The surface that the binder covers on its target, an Fe2OG dioxygenase domain-containing protein from Thalassiosirophycidae, is made of short strands, loops and a small helical turn, with nonpolar side chains lying among polar and charged ones. The binder, an 80-residue miniprotein, lays its second and third helices across it. All structures and effects reported here are computed, not measured.

Target sequence: MTNLEQDATQFIDAQPSGFHLVHNAVSNETWEVIQRWLSSNMLPSSANEPSNLMCVPIPWETGEQMQGRVIAQFGSCKYDYTVDDAVLCDQSTTIQIPSYIRETLLENEGGDDEEHYTQCIINVYEANNEIPWHLDHKNFGDKVLVYTFGEERPLLLRKPIPHNDDTFGSIGLQQPEEEYTFHISRVYPRHCSKYILQGSARNEWEHSVPSGSGKRVSITFRSWRGAK

Starting binder sequence: MSLKEIAEYIVKNTDNEALQYLAKSILSIEKRHGENEKSRKVAKQYIVLLKYILKLAKDLPEEVREAVEEEIEYLEEVLE

Here is the predicted structure of the unmutated complex.
Amino acid sequence: MTNLEQDATQFIDAQPSGFHLVHNAVSNETWEVIQRWLSSNMLPSSANEPSNLMCVPIPWETGEQMQGRVIAQFGSCKYDYTVDDAVLCDQSTTIQIPSYIRETLLENEGGDDEEHYTQCIINVYEANNEIPWHLDHKNFGDKVLVYTFGEERPLLLRKPIPHNDDTFGSIGLQQPEEEYTFHISRVYPRHCSKYILQGSARNEWEHSVPSGSGKRVSITFRSWRGAK
Amino acid sequence: MSLKEIAEYIVKNTDNEALQYLAKSILSIEKRHGENEKSRKVAKQYIVLLKYILKLAKDLPEEVREAVEEEIEYLEEVLE
């Protein structure tokens, strides 16, 4: 083994249990139909074509522009950014998962009958958009299914290593502890791939998608395991 | 017309999916926060939703359009 592996302490190649990646999960033909639906309903049109916009930017305070991605949420539950919590939607305000998206992607999920996806979130990333380190909210179920499209970006995963000694923190208080306090895994979901976060990968490993040079779309399905 | 009445009108009187999405998003927030004074986060979200409604809804009755515009103006003044 080379010296590069000895020097990669920040990027320990520790695949999280419960992470599963499937390349070519969606055919190019199927993607073209999904892309047409997205262009009609969520993506900004070209200067010459108006669009039917179902998406909304996540509001940000001035000076925190790194999360300028646009989202749409469907189903009987959602993440509510006005209270920073995952909530059930009342039946009168529930916006159904679009039948085309459900039929195309969930029927292609392949026979998992304990899956009861009740929520879909679509994220549209322009080149400079990202999603920072997070866990999906605990009230969403254990299994998260993600389809990715467009630019191949890394999916970064990290799990905390307990910090043993606050004196290091005091001495180097501006030092990024991320170099020394996390197991880090890096995977590359391609255009038209799907991945599953379940178990440890879902509940213990934060994930992020850094900015890139092109547009990325994710379509994520989740269930509900919260109260009531 | 209040914000809730605007959203209810749109849900009842259009079959456009994007307008349905935007109006139901307003109603969902109203149900969550309806008895509480609106925070800056809620006001910012409403402004975004209402501006998208104006952008997409070419066939709104004039009184509804004016109500949307007035609500945006009010919310923007609250945020300063």

Each round alters the parent sequence, meaning the best binder so far, and is judged against it.

## Round 1: K24Q

K24Q is predicted to be strongly unfavorable for binding. In the parent, K24 on helix 2 rests against the target's I95. Glutamine is shorter and uncharged, and with it the binder finds no reliable placement, so its new contacts cannot be described. Lysine's reach or charge may matter here. The parent is retained.

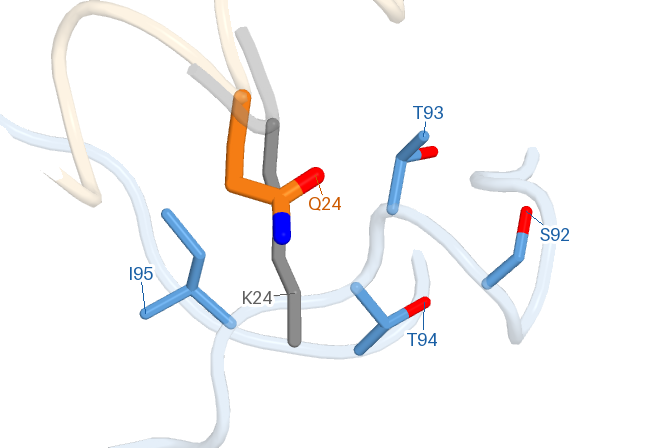
K24Q beside target residues S92, T93, T94 and I95, with the old side chain gray, the new one orange and the target's residues blue. The close-ups each come from a single predicted structure, whose polar contacts are dashed; a bond that most other predictions lack is treated as absent in the text.

## Round 2: S28F

Versus the parent, S28F is predicted to bind better. The helix 2 serine hydrogen-bonds to the target's K78 and touches T93. Phenylalanine gives up that bond but spreads across target K78, D80, V87, C89 and T93, probably covering a patch that serine leaves largely open.

Elsewhere, binder K24 gains a hydrogen bond to the backbone of target T94, and binder R32 a salt bridge to target D85. Links from binder K31 and K44 to target S92 and E61, respectively, are lost. S28F is carried forward.

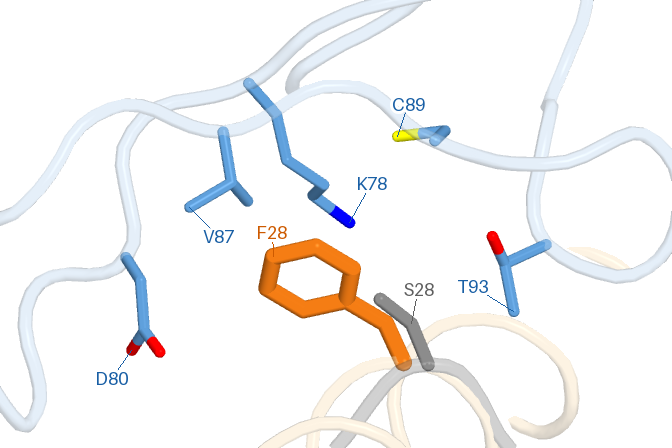
S28F with target residues K78, D80, V87, C89 and T93.

## Round 3: E37K and V78L

Together, E37K and V78L leave predicted binding essentially unchanged. Binder position 37 lies in a loop and position 78 in helix 4. Neither holds a steady contact with the target before or after, which probably explains why a charge reversal and a larger side chain count for so little. The pair is not kept.

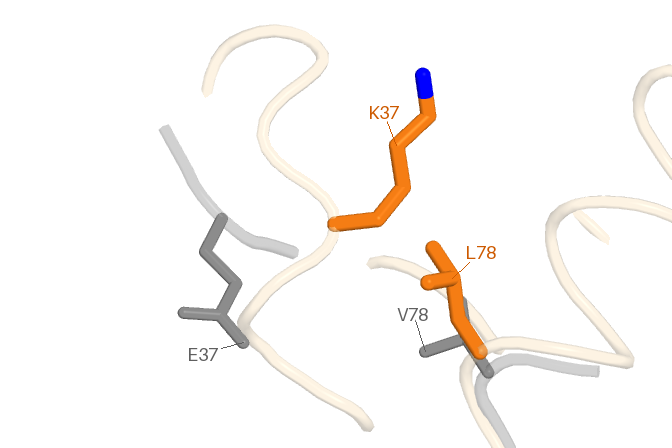
E37K and V78L, with no target residue near enough to be drawn.

## Round 4: I29Y

Following I29Y, the target is expected to be bound better than by the parent. In this parent, the helix 2 isoleucine has no lasting contact with the target. Tyrosine reaches the target's T82, plausibly because its longer, flat side chain spans the gap. Binder K31 also recovers its hydrogen bond to target S92 and settles against T93, while helix 3 loses contact with target L53 and some with V56. I29Y joins the parent sequence.

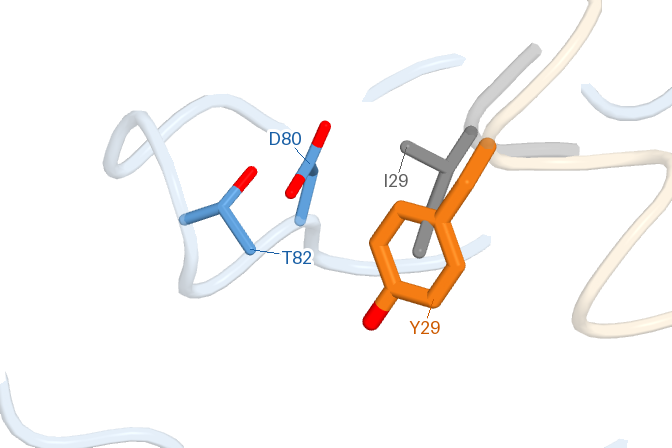
I29Y with target residues D80 and T82.

## Round 5: L56Y

Grafting L56Y onto the parent leaves its modelled grip about the same. The helix 3 leucine lies against the target's N52; tyrosine instead leans on target L53 and hydrogen-bonds to its backbone. Trading one contact for another at the rim of the interface seems to earn little, even with a new hydrogen bond. Leucine stays.

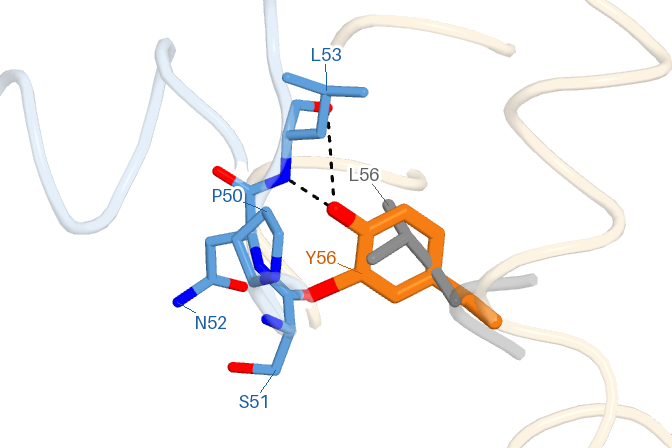
L56Y with target residues P50, S51, N52 and L53.

## Round 6: Y21H

Y21H is computed to be highly unfavorable for binding. Y21, on helix 2, sits among the target's M54, A72, F74 and I95 and hydrogen-bonds to the backbone of Q73. Histidine preserves the bond and most of the packing but loses M54. Its smaller, more polar ring probably fills this nonpolar site poorly, and the hydrogen bond does not make up for it. Tyrosine is retained.

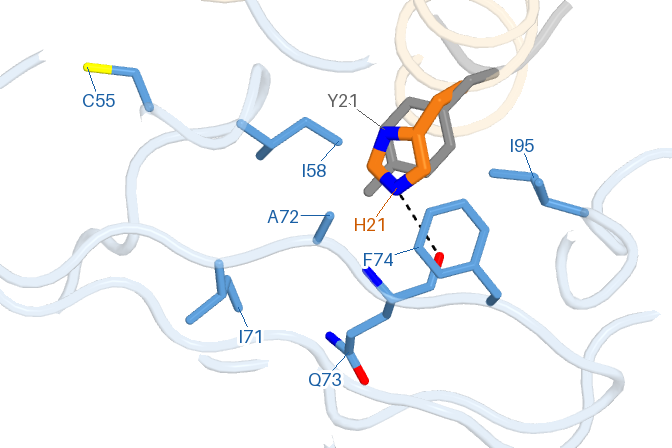
Y21H with target residues including A72, Q73, F74 and I95.

## Round 7: Y21F and F28L

Compared with the parent, the binder carrying Y21F and F28L is predicted to bind far worse. No dependable arrangement of the complex emerges. Y21F removes the hydroxyl that can bond to the backbone of target Q73, while F28L removes the ring spanning target K78, D80, V87, C89 and T93. This round cannot divide the blame between them, and both are discarded.

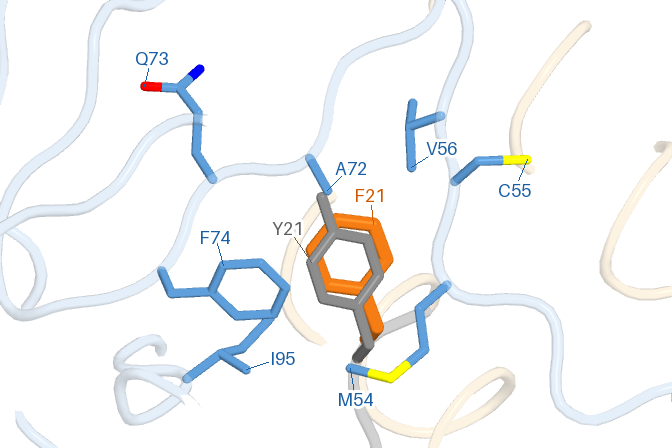
Y21F with target residues including M54, A72, Q73, F74 and I95.

## Round 8: Y21R

Y21R greatly weakens predicted binding. Arginine still touches the target's F74 and I95, but it abandons M54 and A72 and hydrogen-bonds to the backbone of N41 instead of Q73. A flexible, charged chain appears to be a poor replacement for a broad ring in this mostly nonpolar site. The parent stands.

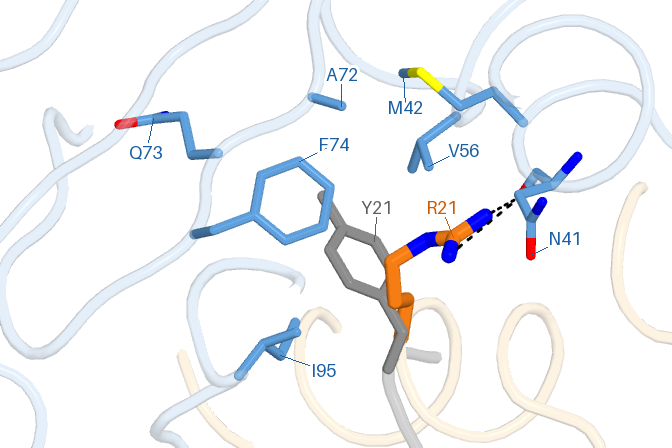
Y21R with target residues including N41, A72, Q73, F74 and I95.

## Round 9: F28Y

After F28Y, the target is expected to be bound less well than by the parent. The added hydroxyl hydrogen-bonds to the target's D80, but the ring no longer touches C89. Nearby, binder K31, R32 and H33 lose contacts with target T93, V87 and D80, respectively. Accommodating the hydroxyl may shift the ring and its neighbors at a cost greater than the bond repays. Phenylalanine stays.

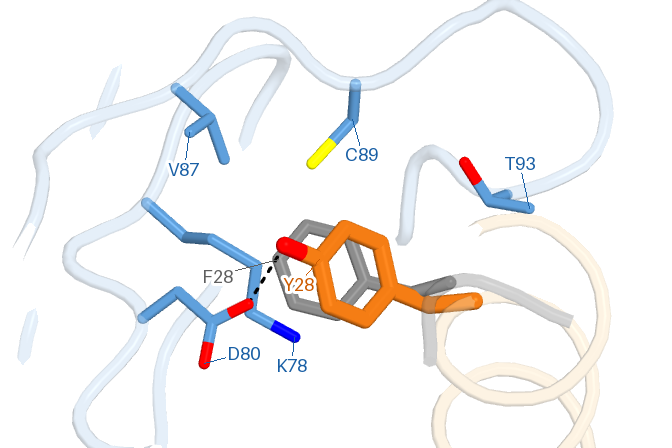
F28Y with target residues K78, D80, V87, C89 and T93.

## Round 10: K31V

Introducing K31V makes little difference to the parent's predicted grip. The helix 2 lysine forms a salt bridge with the target's D90, hydrogen-bonds to S92 and lies against T93, whereas valine only grazes D90 and T93. The lost contacts would suggest a penalty; perhaps these polar links are exposed enough for water to replace them cheaply. K31V is not adopted.

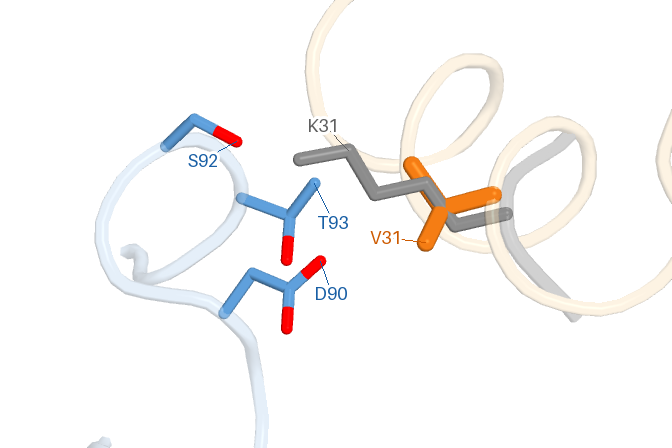
K31V with target residues D90, S92 and T93.

## Round 11: K24E and L27S

The combination of K24E and L27S is predicted to be very unfavorable for binding. The parent's K24 lies along target T93 and I95 and hydrogen-bonds to the backbone of T94. Glutamate, unable to donate that bond, keeps only I95. One helical turn away, L27 merely brushes target S92 and T93, and serine brushes T93 alone. Round 1 makes the loss of lysine the likelier cause, though the two effects are not separated. Neither substitution is kept.

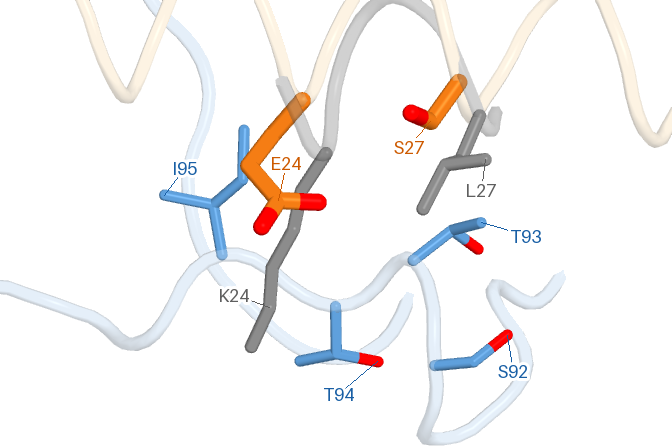
K24E and L27S with target residues S92, T93, T94 and I95.

## Round 12: K24A

Relative to the parent, K24A is modelled as binding far worse. Alanine still touches the target's I95 but loses T93 and the bond to the T94 backbone. Since alanine brings no bulk or opposing charge, the penalty likely reflects what lysine supplies: a long nonpolar stem with a positive, hydrogen-bonding tip. Lysine is retained.

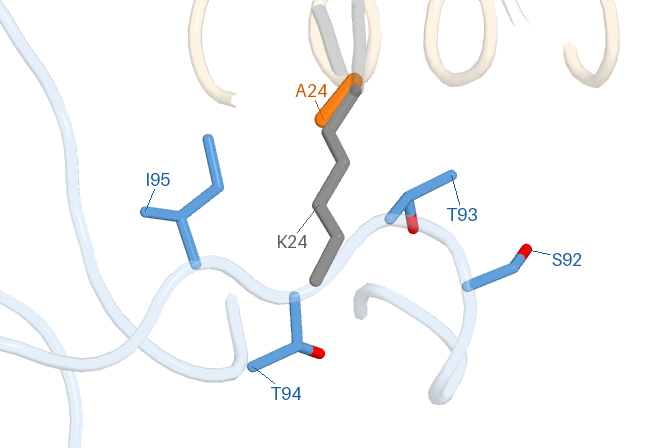
K24A with target residues S92, T93, T94 and I95.

## Round 13: A18L

A18L weakens predicted binding to the target. The helix 2 alanine sits lightly against the target loop bearing N52, L53 and M54, and leucine makes fuller contact with L53 and M54. Those contacts do not explain the decline, although the larger side chain may crowd the loop. Alanine stays.

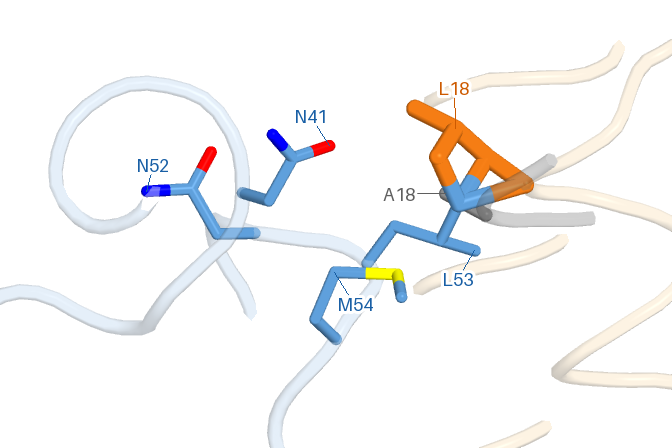
A18L with target residues N41, N52, L53 and M54.

## Round 14: L27I

With L27I, the target is expected to be bound about as well as by the parent. Leucine skims the target's S92 and T93. Isoleucine presses more closely on T93, but binder K31 loses its contact with that same threonine, so the exchange may simply cancel out. The parent is unchanged.

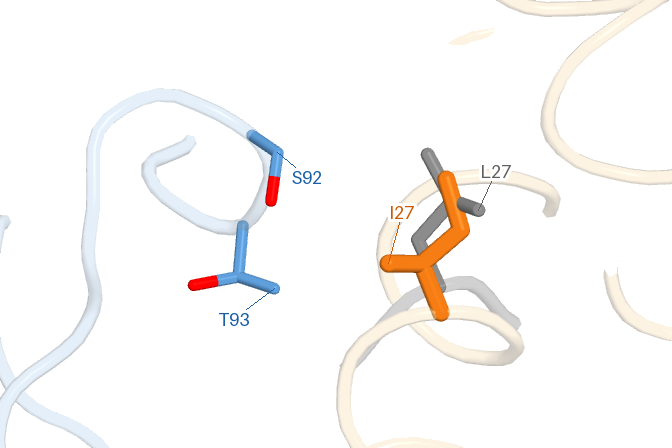
L27I with target residues S92 and T93.

## Round 15: R32H

Placing R32H in the parent leaves its computed grip much as it was. The helix 2 arginine forms salt bridges with the target's D80 and D85 and rests on V87. Histidine keeps only the V87 contact. As at binder position 31, the charge pairs seem to contribute little overall, possibly because pairing barely offsets the cost of shedding water. Arginine remains.

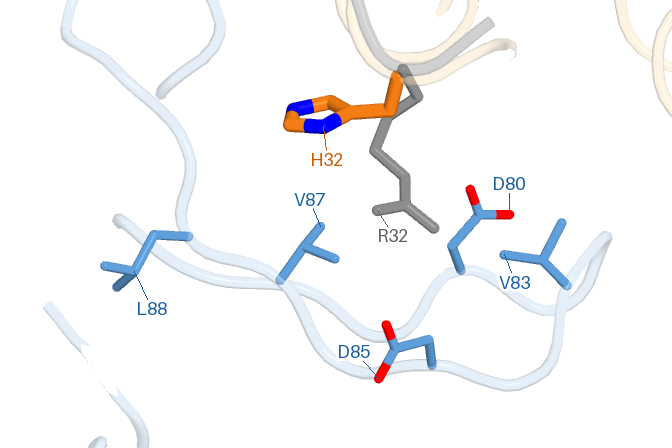
R32H with target residues including D80, D85 and V87.

## Round 16: F28L

F28L alone is predicted to be strongly unfavorable for binding. Leucine still meets the target's K78, V87, C89 and T93 but misses D80, and binder H33 loses its hydrogen bond to that aspartate. The patch appears to suit a flat ring much better than a branched nonpolar chain. This substitution could by itself account for round 7, leaving the effect of Y21F unresolved. Phenylalanine is retained.

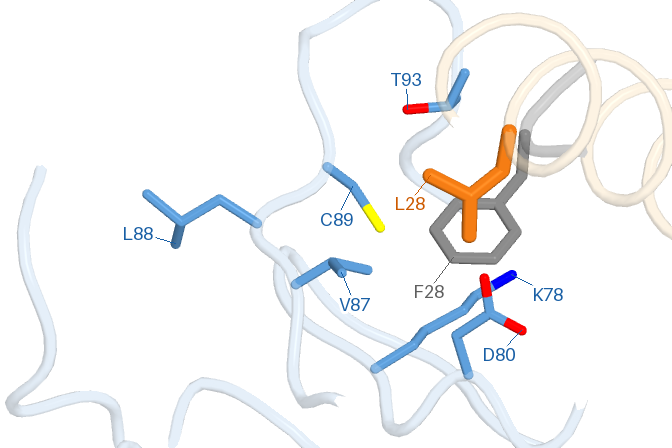
F28L with target residues including K78, D80, V87, C89 and T93.

## Round 17: S25N and K44M

Versus the parent, the binder with S25N and K44M is predicted to bind better. On helix 2, S25 only just reaches the target's K78 and I95, while the longer asparagine hydrogen-bonds to K78. On helix 3, K44 grazes target W60 and E61, and methionine makes no steady contact. The new bond is a plausible source of the gain, but neither substitution is tested alone. Both are carried forward.

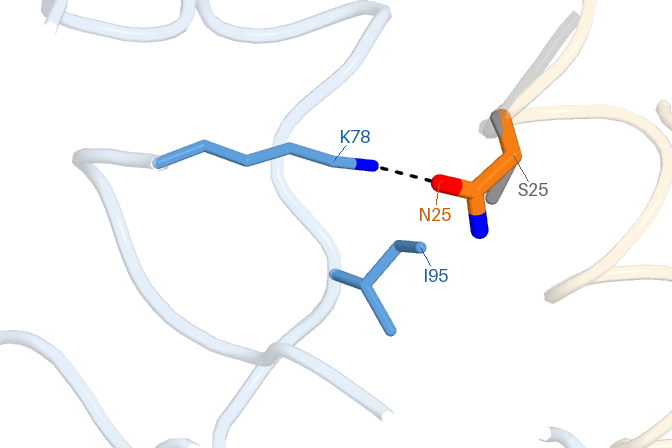
S25N with target residues K78 and I95.

## What the target asks of a binder

The best design combines S28F, I29Y, S25N and K44M, and is predicted to bind far better than the starting binder, with a confidently modelled interface.

Final binder sequence: MSLKEIAEYIVKNTDNEALQYLAKNILFYEKRHGENEKSRKVAMQYIVLLKYILKLAKDLPEEVREAVEEEIEYLEEVLE

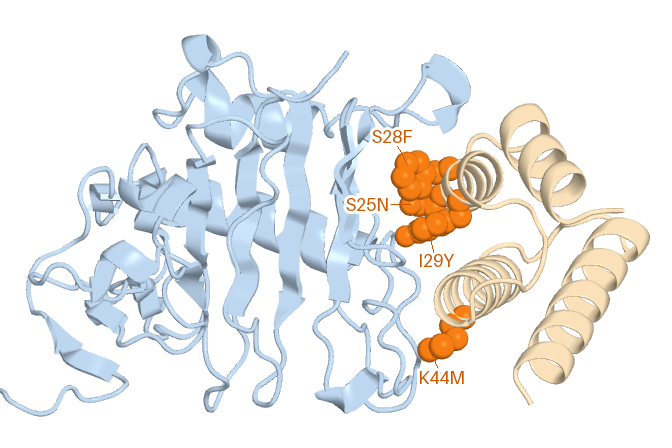
The whole final complex, with the target pale blue, the binder pale orange and the side chains that differ from the start as orange spheres.

The predictions favor an interface carried by binder positions 21, 24 and 28, along one face of helix 2. Position 21 suits tyrosine, which fills the site formed by target M54, A72, F74 and I95 and bonds to the Q73 backbone. Position 24 suits lysine, reaching along target I95. Position 28 suits phenylalanine, laid across target K78, D80, V87, C89 and T93.

Around this core, the models favor tyrosine at binder position 29, against target T82, and asparagine at 25, bonded to target K78, though the latter is supported only in company with K44M. On helix 3, binder Q45, V48, L49 and Y52 cover target V56, P57 and P59, but their importance is untested. Binder positions 27, 31, 32 and 56 tolerate the single substitutions tried, even where salt bridges disappear.

The predictions argue against histidine or arginine at binder position 21, giving up lysine at 24, leucine or tyrosine at 28, and the bulk of leucine at 18. On this surface, a well-fitted side chain appears to matter more than an extra polar contact.